Mutating a minibinder against a UPF0102 protein

The target is the UPF0102 protein ENS81_13935 from a Planctomycetota bacterium.

Target sequence: MKLSAKARAAEDAAADFLRRRGYKIAQRNFATRLGEIDIVALDDAMVVFVEVKSRSADDFGAPEVAVDKAKRARLRRVAQLFLERHNLTDMPCRFDVIALTRAPSGEGWDIELFQDAF

Starting binder: MTIEELAKEAYEGARELIKKHGFVKPAGIYATPKAEKDLTVPWEDAPEEVKEYFRQGAEKFEKYLEQ

Computed backbone of the complex, before any changes:
């Protein structure tokens, strides 16, 4: 078990948001020794690797959506392992970032999806 | 969705990604060696061997969806 209850809630909300947008959730928390991908989803004929970023409403500023160069390289390697494991290396793929900020009411999330973020 | 339709969607999605990102690929995710040059034209104009590559990929994707 690797996620806190708070991180689990944000990831659950992200998955629900993606489903409402027509994505199919293929897998959550795909982990390797090289790193992990929070959500793997399918958007029509595209395999989408999703990074979930969250903040409470009490935090200053919006969640940082940038993914640094070293992390991008690691995530691309982990994504390649997923594609190889599932015989999907012939499909296009992209990386999305989903940013969640706890709604001011304390219930729910303000959610922003950044498609093809890197 | 038919295999042909899925293959076309995958091809055009890959073409758009390559237009945006180019072929800079330490991990090599965006292109195959054969399809790299031919992803510059619309699906209808792609060589038959490129189309068959994407049809085979679409068949694998459809099997994955059925699990």
């Amino acid at each position: 078990m690797k996620l806190s209850a708070k991180a689990r809630a944000a990831e659950d909300a992200a998955a629900d948001f993606l489903r409402r947008r027509g994505y199919k959730i293929a897998q959550r928390n795909f982990a390797t020794r090289l790193g992990e991908i929070d959500i793997v989803a399918l958007d029509d004929a595209m395999v989408v690797f999703v990074e979930v970023k969250s903040r409470s409403a009490d935090d200053f500023g919006a969640p940082e959506v940038a993914v640094d160069k070293a992390k991008r390289a690691r995530l691309r390697r982990v994504a390649q392992l997923f594609l190889e494991r599932h015989n999907l290396t012939d499909m296009p793929c992209r990386f999305d970032v989903i940013a969640l900020t706890r709604a001011p009411s304390g219930e729910g999330w303000d959610i922003e999806l950044f498609q093809d973020a890197f | 969705m038919t295999i042909e339709e899925l293959a076309k969607e995958a091809y055009e999605g890959a073409r758009e990604l390559i237009k945006k990102h180019g072929f800079v690929k330490p991990a090599g995710i965006y292109a195959t060696p054969k399809a790299e040059k031919d992803l510059t034209v619309p699906w209808e104009d792609a060589p038959e061997e490129v189309k068959e590559y994407f049809r085979q990929g679409a068949e694998k994707f459809e099997k994955y969806l059925e699990q």

All structures and binding outcomes here come from prediction, and none is measured.

The mutant with L6M, G13M, A14S and Y53W is computed to be about level with the starting design, which remains the baseline. In the binder's first helix, M13 reaches target A45, M46 and P92, where glycine offered little, while M6 loosens its hold on target A45 and S14 only grazes P92. In the third helix, W53 stays against target D90 but loses the tyrosine's hydrogen bond. Gains and losses may cancel.

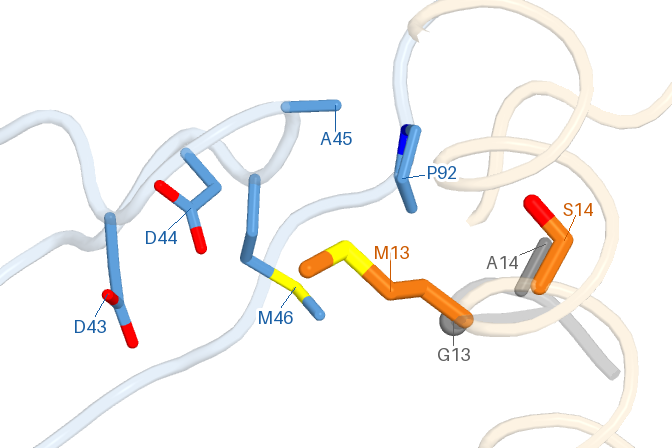
G13M and A14S near target A45, M46 and P92, with old side chains gray, new ones orange and target residues blue. Each close-up shows one of several predicted models, with close polar atoms joined by dashes; the text counts only contacts that most of the models share.

Y64E with L65K is computed to be strongly unfavorable, and the mutant has no reliable placement on the target. Binder Y64, in the third helix, normally lies against target A26, L42, H86 and L88, with L65 skimming K24 and L42. Two charged side chains probably suit this largely nonpolar patch poorly.

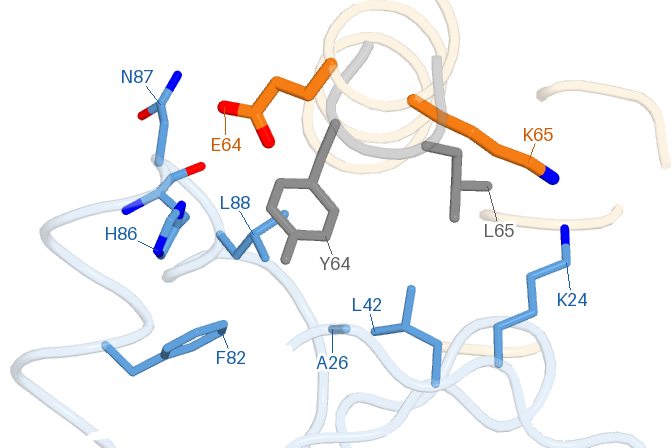
Y64E and L65K laid onto the earlier pose, near target K24, A26, L42, H86 and L88.

Combining A10G, A27L, Y53W and F61W is also computed to be very unfavorable, leaving the binding mode uncertain. In the baseline, A10 meets target P92, loop residue A27 brushes Q80, and F61 sits among L42, D44, A45, L88 and M91. Tryptophan may be too large there, and glycine may weaken the first helix. Y53W appeared earlier without a net penalty, making it a less likely cause.

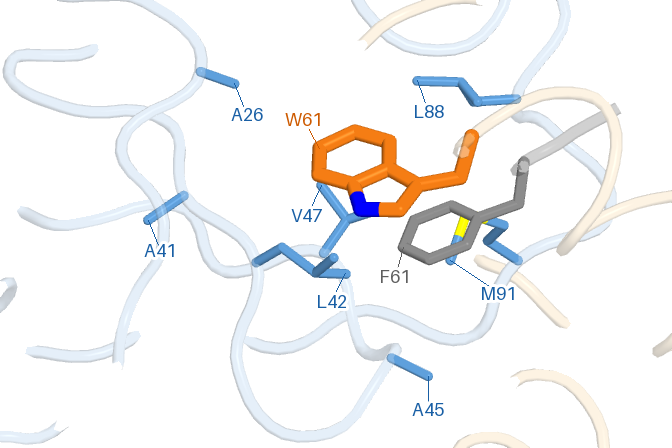
F61W among target L42, A45, L88 and M91.

For A14F, G57Y, K60E and L65F together, the computed effect is heavily unfavorable, and no dependable complex emerges. Three aromatic rings arrive where the binder only lightly meets the target: position 14 at P92, 57 at D90 and M91, and 65 at K24 and L42. K60E also replaces a salt bridge partner of target D90 with a like charge. Crowding and repulsion are both plausible.

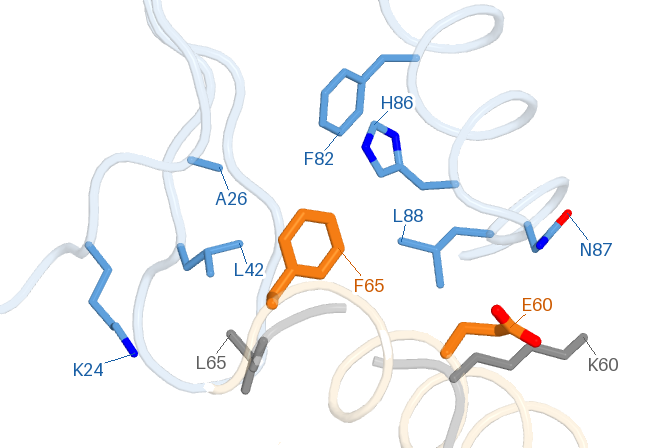
L65F and K60E near target K24, L42, N87 and L88.

Y64L plus L65Q is computed to be unfavorable. L64 keeps the tyrosine's neighbors and adds target F82, while Q65 rests on target L42 and makes a backbone hydrogen bond with K24. Binder F61 gains target M46 and V47 but leaves L88. These contacts do not readily explain the decline.

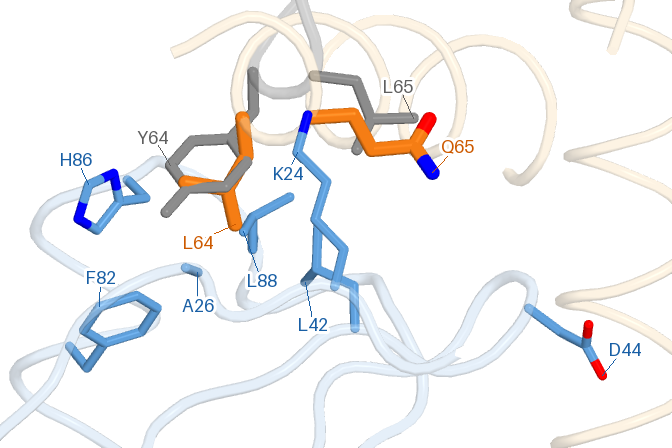
Y64L and L65Q beside target K24, A26, L42, F82, H86 and L88.

The pair L6F and F61L comes out as unfavorable in the computation. F6 still meets target A45, and L61 retains L42, A45, L88 and M91 while losing D44. The binder shifts, bringing its L65 onto target L42 and breaking the hydrogen bond from its Y53 to target D90. Either mutation could drive that movement.

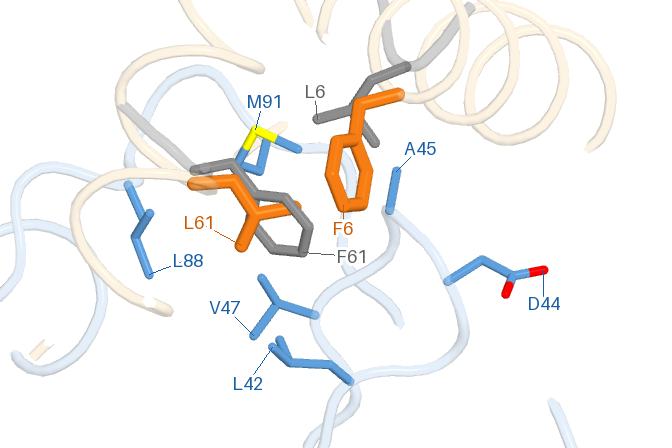
F61L and L6F with target L42, D44, A45, L88 and M91.

A mutant carrying A10T, L17V, K60R and F61Y is computed to be unfavorable. T10 adds target M91 to its P92 contact, V17 stays on M46, and R60 preserves the salt bridge to D90. Y61 hydrogen bonds to the backbone of target D44 but gives up A45. Binder L6 also loses target A45, and Y64 loses target A26, so the new polar bond may not repay the lost nonpolar contact.

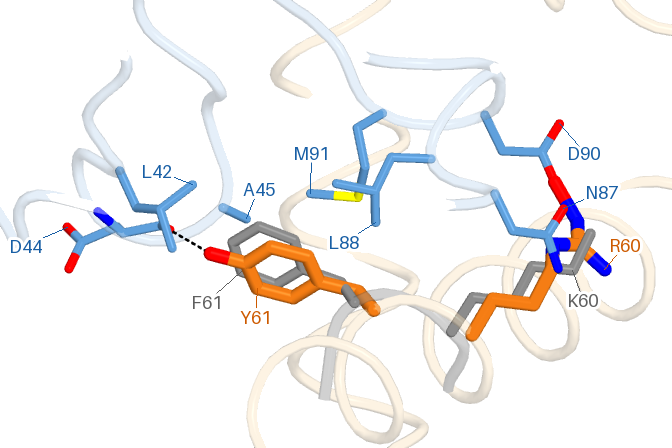
F61Y and K60R near target D44, A45, N87 and D90.

K20F with Y53F is computed to be roughly neutral, so the baseline stands. At position 20 in the first helix, phenylalanine gives up the salt bridge and hydrogen bond to target D116 and hardly reaches it. F53 remains against target D90 without a hydroxyl to bond to it, and binder L6 slips off target A45. Neither set of polar bonds appears essential in this background.

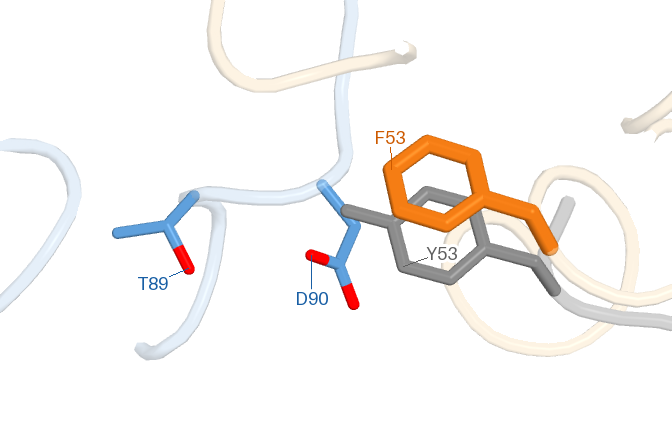
Y53F beside target T89 and D90.

A14Q and K20R together are computed to be favorable, and both enter the baseline. The longer Q14 rests on target P92, which alanine only grazed. R20 keeps the salt bridge to target D116, though lysine's hydrogen bond to that residue's backbone goes. Binder loop residue P26 also settles against target Q80 and C93. Fuller surface contact may explain the gain, but neither mutation is isolated.

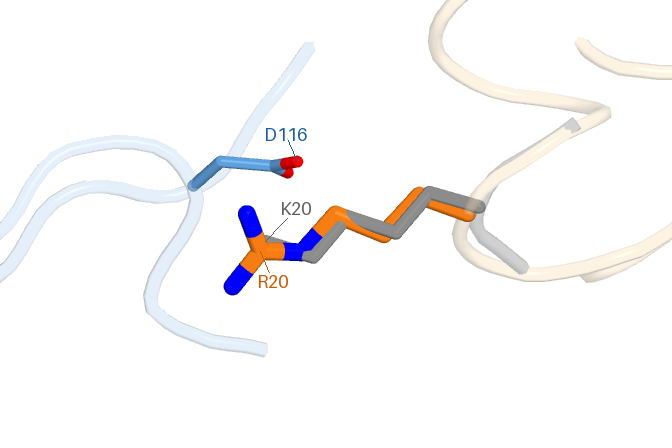
K20R beside target D116.

Against this new baseline, H21L, Y30E, A58V and L65I are computed to be sharply unfavorable, with no trustworthy docking. Binder H21, in the first helix, hydrogen bonds to target D116 and touches F118, and leucine cannot supply that bond. Y30 has no lasting target contact, while A58 and L65 only skim target M91 and L42. Their replacements could instead disturb the binder's fold, particularly the two beta-branched residues in a helix.

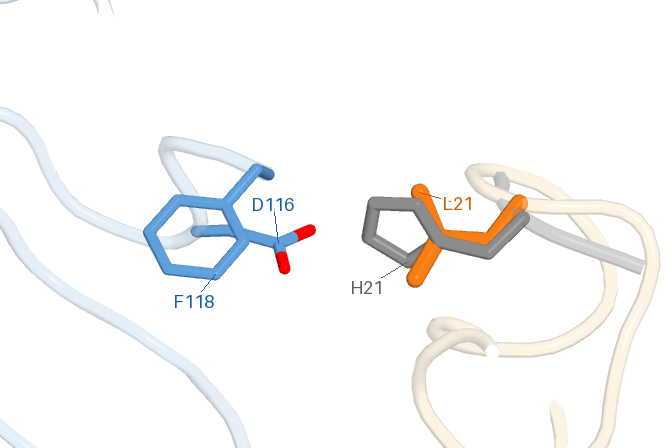
H21L laid onto the earlier pose, near target D116 and F118.

The computed outcome for Q14N with P26I is unfavorable. N14 keeps target P92 and adds a hydrogen bond to the backbone of D90. I26, however, makes no consistent contact, whereas the binder's proline lay against target Q80, L83 and C93. Proline's rigid ring may hold the loop in a shape that fits this surface.

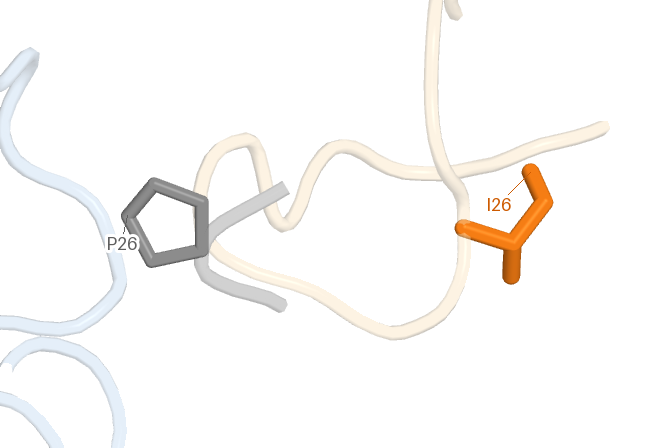
P26I with the old binder laid onto the new pose and no target residue close enough to be drawn.

Introducing H21Y, K25Y, Y30L and K60D is computed to be severely unfavorable, and the binder's position cannot be established. The mutations replace the histidine bonded to target D116, a loop lysine with a backbone hydrogen bond to target R76, a tyrosine with no regular target contact, and the lysine paired with target D90. Both mutants with an acid at position 60 fare very poorly, consistent with repulsion from D90, although each carries other mutations.

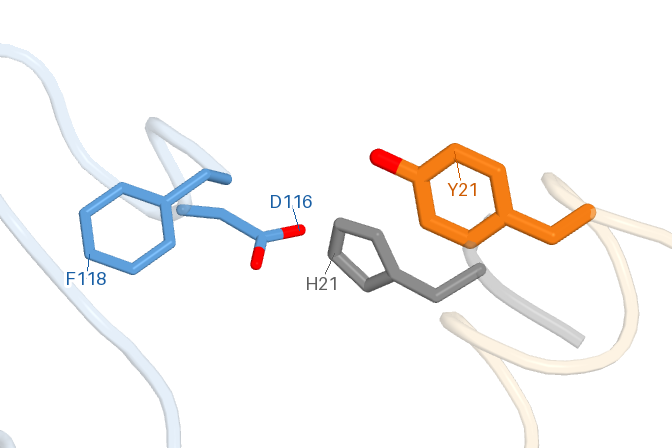
H21Y laid onto the earlier pose, beside target D116 and F118.

G57A with F61L is computed to be favorable, and the pair is carried forward. Alanine's methyl group meets target D90 and may also steady the third helix. L61 keeps target L42, L88 and M91, with less contact at A45, and binder L65 closes onto target L42. F61L was unfavorable alongside L6F, so its value may depend on its companions, or G57A may supply the gain.

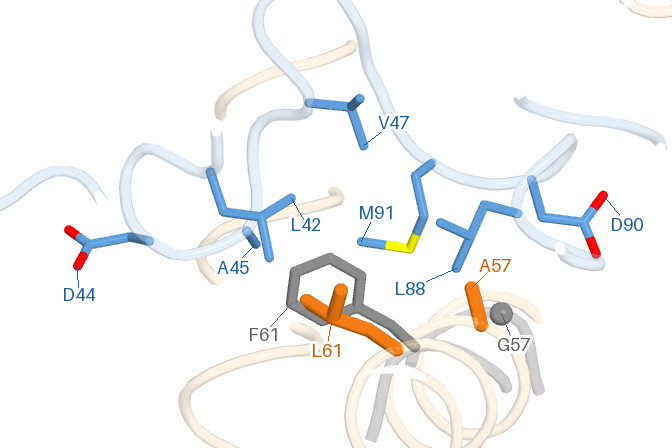
F61L and G57A near target L42, L88, D90 and M91.

G13K plus Y64W is computed to be unfavorable relative to the updated baseline. K13 lies along target M46 and P92 without forming a salt bridge. W64 keeps the tyrosine's contacts, adds target L42 and F82, and hydrogen bonds to H86, while binder E9 gains target A45. The interface looks richer, so the contacts leave this result unexplained.

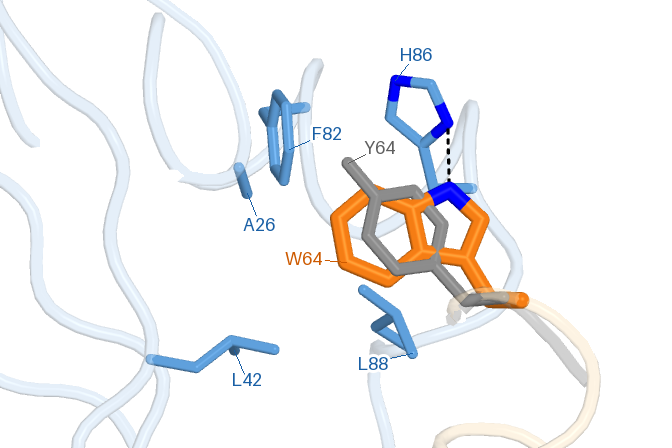
Y64W among target A26, L42, F82, H86 and L88.

The combination E9D, G13K, K25R and Y30M is computed to be favorable and becomes the baseline. Here K13 forms a salt bridge with target D43, hydrogen bonds to its backbone and rests on M46. The shorter D9 remains near the like charge of target D44, but now touches A45 and bonds to its backbone. In the loop, R25 loses a hydrogen bond to the backbone of target M91, and neither it nor M30 holds a persistent contact. Binder Y64 gains a bond to the backbone of target A26. The new polar network is a plausible source of the gain, and the previous mutant shows that K13 does not guarantee it.

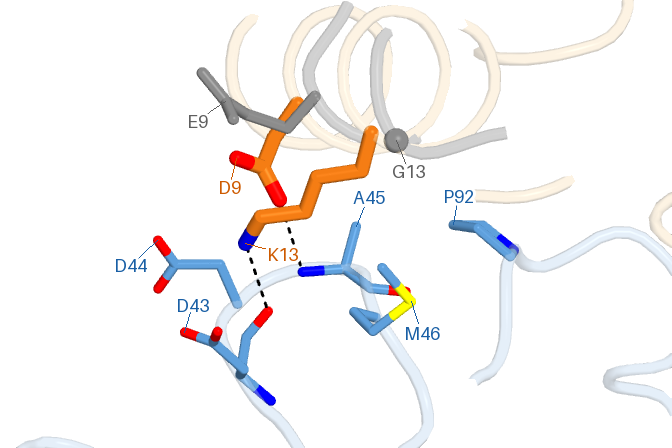
G13K and E9D beside target D43, D44, A45 and M46.

D9K, A10M, Q14L and L61A together are computed to be deeply unfavorable. K9 turns the charge conflict with target D44 into a salt bridge but loses the bond to A45. M10 adds target A45, and L14 moves from P92 to M46. A61 keeps only A45, abandoning target L42, L88 and M91. Binder K13 also loses its hydrogen bond to the backbone of target D43, and R20 sits less closely against D116. Emptying the hydrophobic site at position 61 probably costs more than the new charge pair returns.

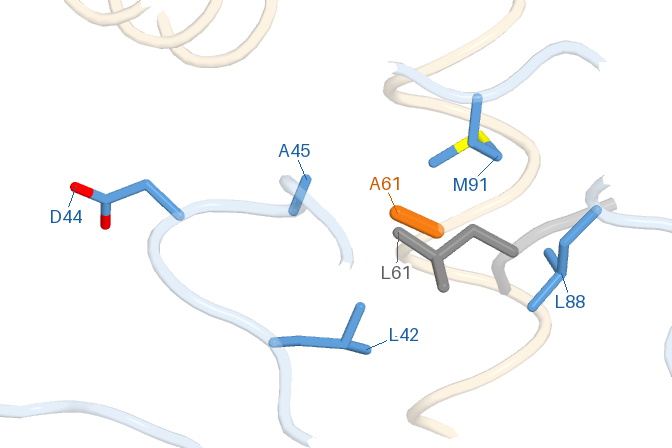
L61A among target L42, A45, L88 and M91.

The best design overall carries E9D, G13K, A14Q, K20R, K25R, Y30M, G57A and F61L. It is computed to be far more favorable than the start, with a confidently predicted interface.

Final binder: MTIEELAKDAYEKQRELIKRHGFVRPAGIMATPKAEKDLTVPWEDAPEEVKEYFRQAAEKLEKYLEQ

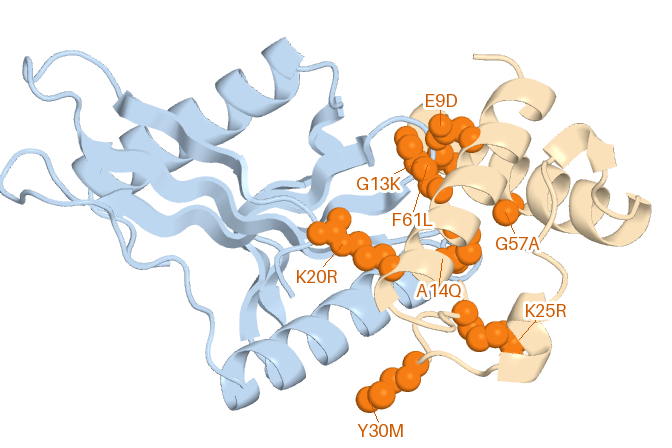
The final complex, with the target pale blue, the binder pale orange and side chains that differ from the start as orange spheres.

The predictions favor a binder whose third helix covers the target's nonpolar patch around A26, L42, L88 and M91, with a moderately sized hydrophobic residue at 61, tyrosine at 64 and leucine at 65. Along the first helix, they favor L6 against target A45, a small A10 and a longer Q14 against P92, and L17 against M46. Around these contacts, the favored design meets target aspartates with positive or hydrogen bonding side chains: K13 at D43, R20 and H21 at D116, and Y53 and K60 at D90, with a compact A57 alongside. The bonds from positions 20 and 53 look dispensable, and an aspartate at 9 is tolerated near target D44 while bonding to the backbone of A45.

The predictions disfavor mutants with an acid at 60, charges at 64 and 65, tryptophan or alanine at 61, or replacements for H21 or the binder's P26. These lessons rest on combined mutations, so each single assignment is an inference, and extra contacts alone do not reliably improve predicted binding.